Designing a nanobody against a Lachnospiraceae GNAT acetyltransferase

A tryptophan on a beta strand is the landmark of this site on our target, a GNAT acetyltransferase from Lachnospiraceae. Its broad ring offers a surface for side chains to rest on, while its strand offers backbone hydrogen bonds. The binder is a 119-residue nanobody. Nothing here is measured; every structure and outcome is a prediction.

Target sequence: MLTYDDALNMNYYKKTTFSGWMENMRFKITKDTSDDGEDIFHAWIWQGPYIFDLVPAEKKIEHTEPFTEDGRKATVDWINKEFDSHLDLYGKKVCR

Starting binder: EVQLVESGGGVVQPGGSLRLSCAASGSVFSKLVLYWYRQAAGIERELIATILPDGSTEYVDSVKGRFTISRDNSENTMYLQMNSLRAEDTGLYYCAAALKEGYQTTDYWGQGTLVTVSS

Predicted structure:
């Protein structure tokens, strides 16, 4: 399970994307801008081991949260929820 | 930091064989997930083979039985043995790698090596 500390702090995301990998699930968390011009977290999940840029959009699940500490924690919670809900896709231990 | 350099590309007749190499820098080679991708002109880059740190492999259907991915951790090198080459195998072949450290991942790309299969 990804912890809030594993996902690093707000200052990390001001400059850097978190590229992550948990069992057979890869994920990406980045700072982005909503259509309304507000800062957000934008996250994607897809089945590993494949590299983000070459996975079709329909094979990725997306999520957004406000760019706040509560939004950071909600993004982590969403990643863990999707992992637990789809162990048939993600529970393989191909890259431990 | 990991740097990837492909070699072994060239011109070959249909039915021929080539062996591509991907040399990796750094001390983390045995931990890398390694990939071969290819890109034909006007087409998106496509995955063709993957080899995991434990040595397990996967291939896309179009190359199964003809291509073999392998790794030599002592030489920090991955290989792609390509047999029974066809015209549709023509393209730029890229080595890629992913380094997993805890939950974080870094992806790396090579510059590509050209394979031309022509009569």
């Amino acid at each position: 399970m990804l912890t809030y500390d594993d996902a690093l702090n707000m200052n990390y995301y001001k400059k850097t994307t978190f590229s992550g990998w948990m069992e057979n699930m890869r994920f990406k968390i980045t700072k982005d801008t909503s259509d309304d011009g507000e800062d957000i977290f934008h996250a994607w999940i897809w089945q590993g081991p494949y590299i983000f840029d070459l996975v079709p959009a329909e094979k990725k699940i997306e999520h957004t949260e406000p760019f706040t500490e509560d939004g950071r924690k909600a993004t982590v919670d969403w990643i863990n929820k999707e992992f637990d809900s789809h162990l048939d896709l993600y529970g393989k231990k191909v890259c431990r | 930091e990991v740097q990837l350099v492909e070699s072994g590309g060239g011109v070959v007749q249909p039915g021929g064989s080539l062996r591509l190499s991907c040399a990796a820098s750094g001390s983390v080679f045995s931990k890398l997930v390694l990939y071969w991708y290819r890109q034909a002109a006007g087409i998106e880059r496509e995955l063709i083979a993957t080899i995991l740190p434990d040595g397990s492999t996967e291939y896309v259907d179009s190359v199964k039985g003809r291509f073999t991915i392998s790794r030599d951790n002592s030489e920090n090198t991955m290989y792609l043995q390509m047999n029974s080459l066809r015209a549709e195998d023509t393209g730029l072949y890229y080595c890629a790698a992913a380094l997993k450290e805890g939950y974080q991942t870094t992806d790396y790309w090579g510059q590509g090596t050209l394979v031309t299969v022509s009569s």

Numbering runs sequentially along each chain, without an antibody scheme. At the start, the binder's CDR3 loop lies along that strand, with Tyr103 and Thr105 pairing backbone to backbone with target Trp21 and Ser19. Binder Tyr35 and Asp107 engage target Arg26, and framework residues cover target Tyr50, Ile51 and Leu54. All mutations are in the binder, and each mutant is compared with the parent sequence, meaning the best design so far.

Ala98Thr is predicted to be beneficial for binding, relative to the parent sequence. This CDR3 alanine only grazes target Trp21 and Arg26, whereas the larger threonine rests against the tryptophan. Binder Thr105 also gains a hydrogen bond to the backbone of target Ser19, so filling this space may help seat the loop. The mutation is carried forward.

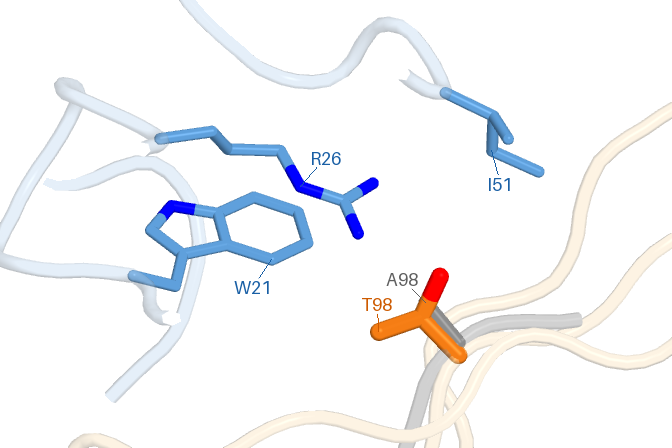
Ala98Thr, with the old side chain gray, the new one orange, and target Trp21, Arg26 and Ile51 blue. Dashes in these pictures mark polar contacts in a single prediction; the text goes by what most predictions agree on, which may be fewer bonds.

Adding Gln104Pro is expected to make binding much weaker. Proline keeps the contact with target Phe18 but loses glutamine's hydrogen bond to target Tyr12. Next door, binder Tyr103 gives up target Met22 and its backbone pairing with Trp21, and picks up target Phe18 and Phe27. Proline's constrained backbone probably distorts this stretch of CDR3.

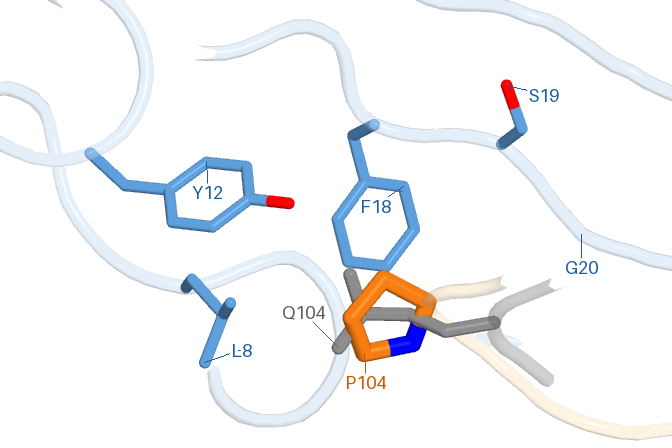
Gln104Pro beside target Tyr12, Phe18 and Ser19.

Tyr103Phe with Gln104Glu renders the binder less potent in the prediction. Without its hydroxyl, residue 103 no longer bonds to the backbone of target Met1, and glutamate stays against target Phe18 without bonding to Tyr12. Both positions lose a polar contact, so the cost cannot be assigned to either.

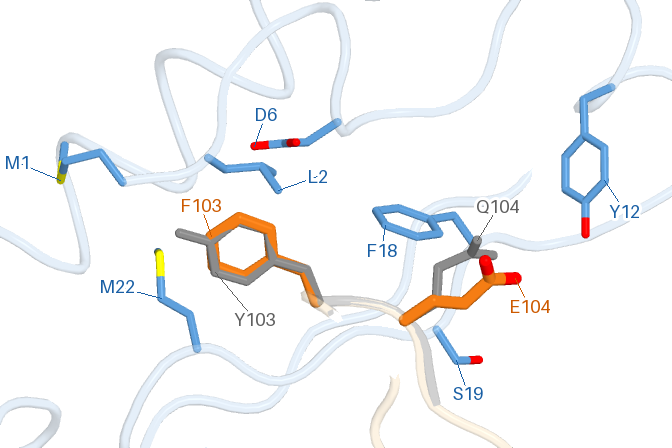
Tyr103Phe and Gln104Glu with target Met1, Tyr12 and Phe18.

For the Tyr103His mutant, computed affinity falls below that of the parent sequence. Histidine still touches target Leu2 and Met22 and pairs with the Trp21 backbone, while trading the hydrogen bond to target Met1 for one to Asp6. Its more polar ring may be a poorer partner for the target's leucine and methionine.

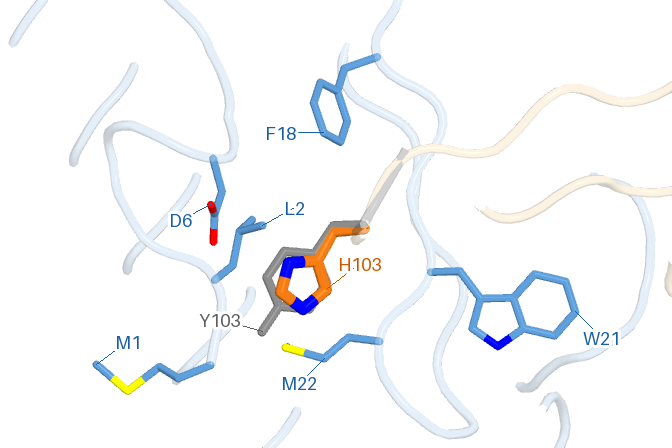
Tyr103His among target Met1, Leu2, Asp6 and Met22.

With Thr105Asn, predicted binding suffers badly. Backbone pairing with target Ser19 survives, but the side chain's hydrogen bond moves from the backbone of Ser19 to that of Gly20. Farther away, binder Tyr37 loses a hydrogen bond to the backbone of target Ile51. Threonine's short, branched shape and its hydroxyl seem to fit this strand in a way the amide cannot copy.

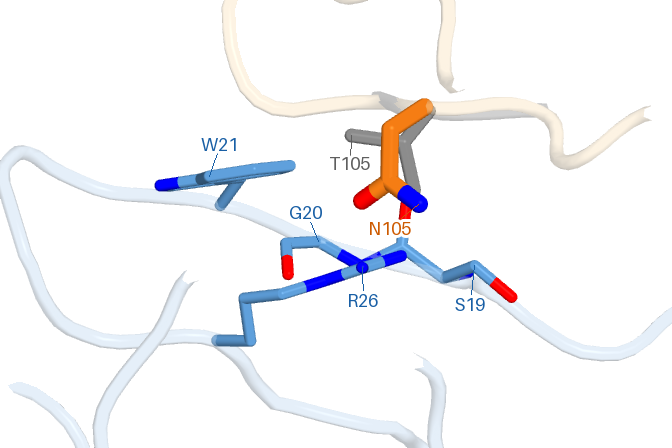
Thr105Asn alongside target Ser19, Gly20 and Trp21.

Val33Ile together with Tyr103Trp is predicted to be strongly detrimental to binding. In CDR1, isoleucine keeps valine's contact with target Trp21 but not with Cys95. The new tryptophan leaves target Met1, reaches Phe18 and bonds to Asp6. Both side chains grow, so crowding is plausible, although neither is tested separately.

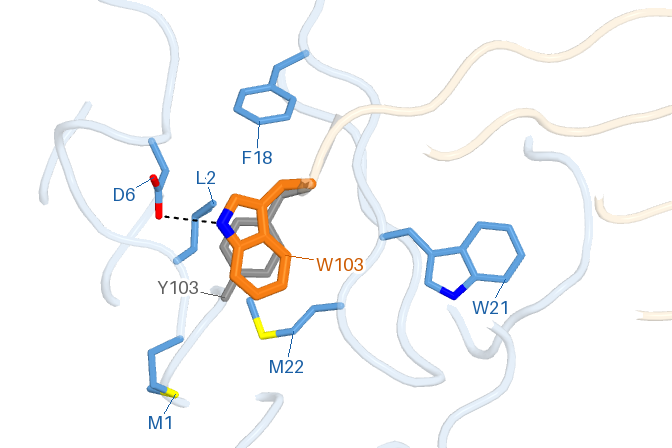
Tyr103Trp with target Met1, Asp6 and Phe18.

Adding Val33Thr, Tyr35Phe and Thr105Ile is expected to weaken binding greatly. This mutant cannot be placed reliably on the target, so its contacts are unknown. Chemically, it removes the hydroxyls that bond to target Arg26 and the backbones of Pro49 and Ser19, and makes a neighbour of target Trp21 more polar. Any of these could contribute.

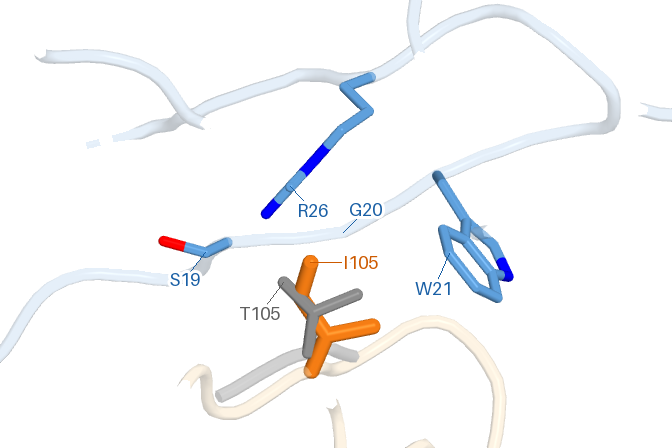
Thr105Ile near target Ser19, Trp21 and Arg26.

Tyr103Phe with Thr105Val leaves the binder less potent, as modelled. Valine mimics threonine's shape, keeping the backbone pairing with target Ser19 and the contacts with Gly20 and Trp21, but its side chain cannot form a hydrogen bond. Phenylalanine again lets go of target Met1, and binder Thr50 parts from target Pro49. Preserving shape alone appears insufficient for this pair.

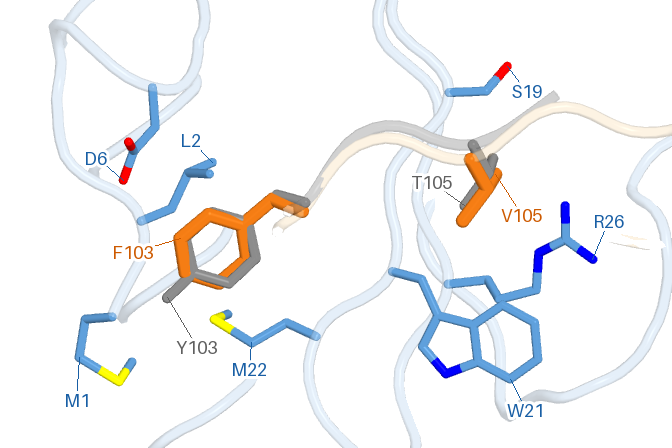
Tyr103Phe and Thr105Val with target Met1, Ser19 and Trp21.

In the mutant carrying Tyr35Leu and Gln104Leu, predicted affinity drops far below that of the parent sequence. Binder Tyr35 lies against target Pro49 and Ile51 and bonds to Arg26 and the Pro49 backbone, whereas leucine scarcely reaches Pro49. Leucine at 104 retains target Phe18 but cannot bond to Tyr12. The lost reach and hydrogen bonds probably account for the decline.

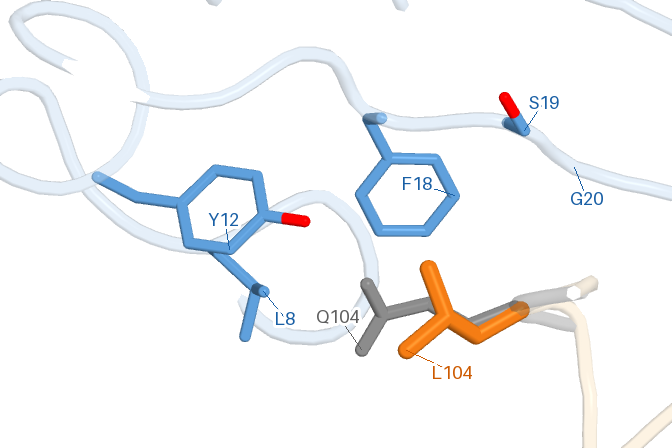
Gln104Leu beside target Leu8, Tyr12 and Phe18.

As for Gly102Ile, Tyr103Phe and Gln104Met together, modelled binding suffers severely. No trustworthy arrangement of the complex emerges, so contacts cannot explain the result. Binder Gly102 only brushes target Trp21 in the parent sequence, but a branched replacement might restrict the loop just as its neighbours lose their polar groups.

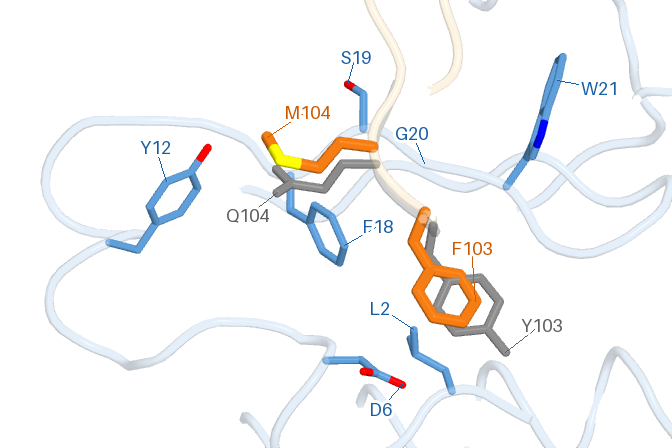
Tyr103Phe and Gln104Met near target Leu2, Tyr12 and Phe18.

The combination of Lys100Leu, Gln104Met and Thr105His is predicted to be highly detrimental to binding. In the parent sequence, the lysine lies against target Trp21 and Cys95, the glutamine bonds to target Tyr12, and the threonine sits close to the strand. The mutant's placement is too uncertain to read, so a poor fit for the bulky histidine is only one possibility.

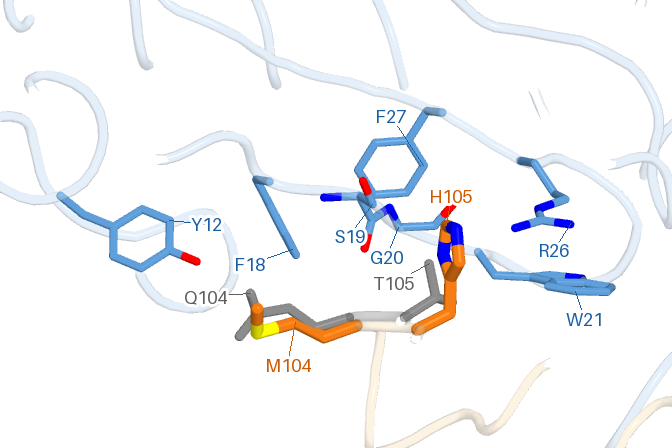
Thr105His and Gln104Met near target Tyr12, Ser19 and Trp21.

Adding Val28Thr, Leu52Tyr and Lys100Gln is expected to make binding tighter. Position 28 makes no lasting target contact either way. In CDR2, leucine touches target Val94, while tyrosine instead meets Trp21, a natural partner for an aromatic ring. Glutamine at 100 leaves target Cys95, stays on Trp21 and bonds to its backbone. The credit belongs to the group, and all three mutations enter the parent sequence.

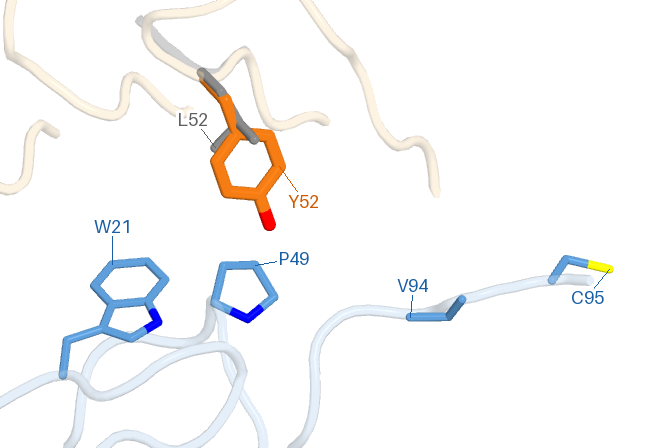
Leu52Tyr with target Trp21, Pro49 and Val94.

The reversion Thr28Val renders the binder neither more nor less potent in the prediction. Neither side chain steadily engages the target, which suggests that the preceding gain comes from position 52, position 100 or both. The parent sequence keeps Thr28.

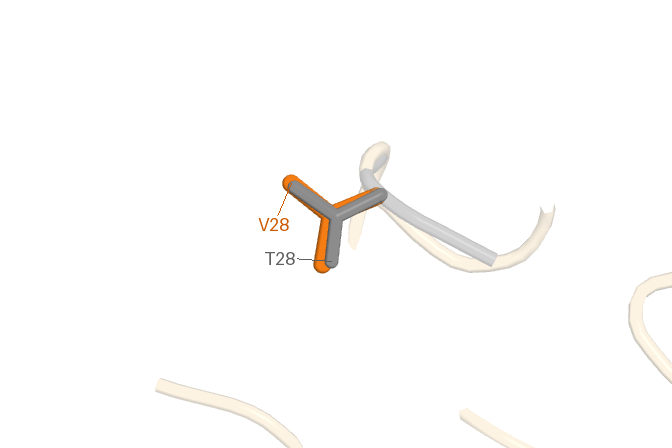
Thr28Val, with no target residue close enough to draw.

For the mutant with Ala96Ile and Gln100Lys, computed affinity rises above that of the parent sequence. Alanine hardly reaches target Ile51, whereas isoleucine settles against it, plausibly filling a hydrophobic gap. The restored lysine still lies on target Trp21 without glutamine's bond to its backbone, so that bond appears dispensable. The two effects are not separated, and both mutations are carried forward.

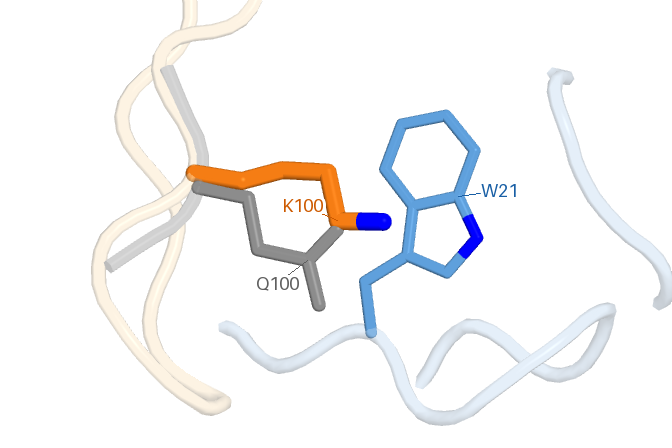
Gln100Lys beside target Trp21.

With Tyr35Ala, predicted binding suffers. Alanine is too short to hold any target contact, giving up the hydrogen bonds to Arg26 and the Pro49 backbone as well as the packing against Pro49 and Ile51. Binder Leu47 now touches target Pro49, while binder Asp54 loses target Arg96. This single mutation supports a role for the tyrosine, without distinguishing its ring from its hydroxyl.

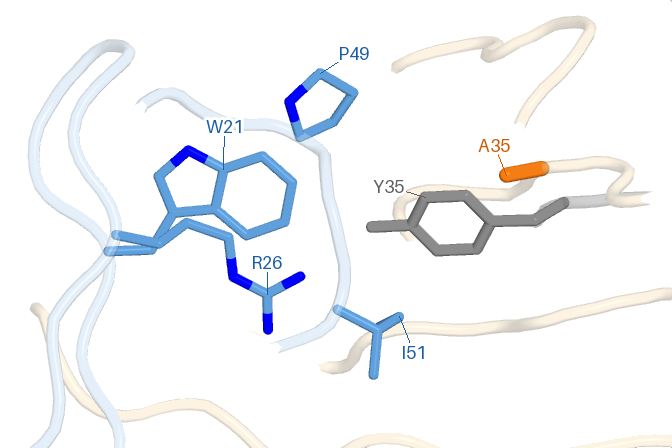
Tyr35Ala with target Arg26, Pro49 and Ile51.

Tyr103Leu is predicted to be roughly neutral for binding. Leucine loses target Met1 and Asp6 but keeps Leu2, Met22 and the backbone pairing with Trp21. The hydrogen bond to Met1 therefore seems optional, and comparison with histidine suggests that hydrophobic character matters more here. Tyr103 stays in the parent sequence.

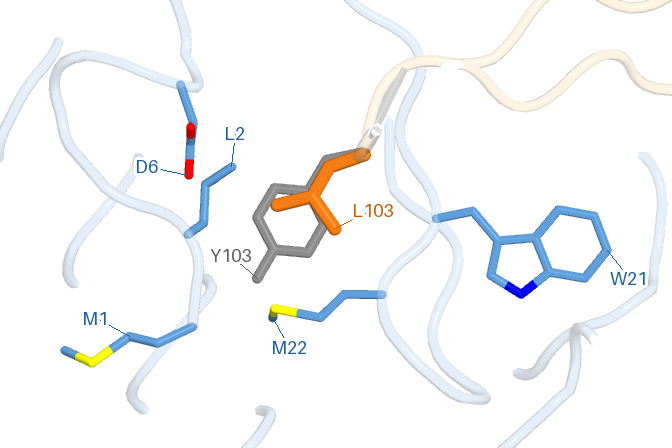
Tyr103Leu among target Leu2, Trp21 and Met22.

Adding Val33Ile, Tyr35Glu and Tyr103Phe is expected to make binding far weaker. Isoleucine stays on target Trp21, and phenylalanine keeps its packing but loses the bond to target Met1. Glutamate might look like a partner for target Arg26, yet it forms no salt bridge and only skims Pro49. Elsewhere, binder Tyr52 and Glu58 lose their polar links to target Arg96, binder Tyr37 no longer rests on target Ile51, and binder Asp54 gains target Cys95. Position 35 is a reasonable suspect, though it is not isolated.

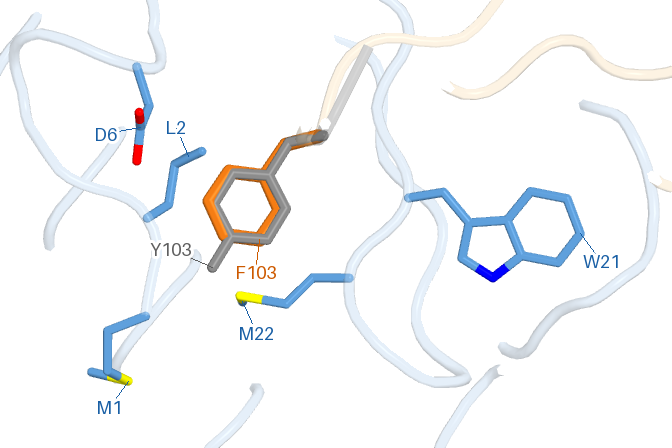
Tyr103Phe with target Met1, Leu2, Asp6 and Met22.

Tyr52Phe leaves the binder about as potent as the parent sequence, as modelled. Phenylalanine loses the hydrogen bond to target Arg96, but still lies against Trp21 and Arg96 and adds target Pro49. Either the ring does most of the work or the new contact offsets the loss. Tyr52 is retained.

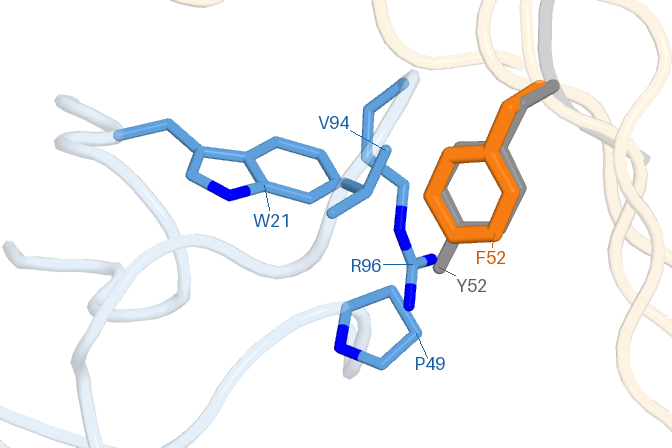
Tyr52Phe with target Trp21, Pro49 and Arg96.

The best design overall carries Val28Thr, Leu52Tyr, Ala96Ile and Ala98Thr, with lysine back at position 100. It is predicted to bind far better than the starting binder, and its interface is modelled with confidence.

Final binder: EVQLVESGGGVVQPGGSLRLSCAASGSTFSKLVLYWYRQAAGIERELIATIYPDGSTEYVDSVKGRFTISRDNSENTMYLQMNSLRAEDTGLYYCIATLKEGYQTTDYWGQGTLVTVSS

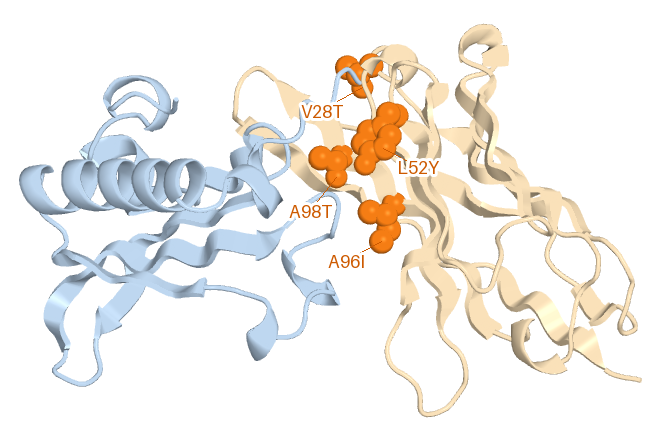
The final complex, with the target pale blue, the binder pale orange and the side chains that differ from the start as orange spheres.

The predictions favor a binder that surrounds target Trp21, using Val33, Thr98, Lys100 and an aromatic ring at 52, where tyrosine and phenylalanine serve about equally. Along the target strand, they favor an undistorted CDR3 with a hydrophobic side chain such as tyrosine or leucine at 103, glutamine at 104 to reach target Tyr12, and threonine at 105 to bond to the Ser19 backbone.

They also favor binder Tyr35 bridging target Arg26 and Pro49, with binder Tyr37, Ile96 and Trp109 covering target Ile51. Salt bridges from binder Asp107 to target Arg26 and from binder Glu58 to target Arg96 add to the interface, though neither is tested by mutation. The changes to avoid, by these predictions, are shortening residue 35, placing histidine at 103, putting proline at 104 and replacing the threonine at 105.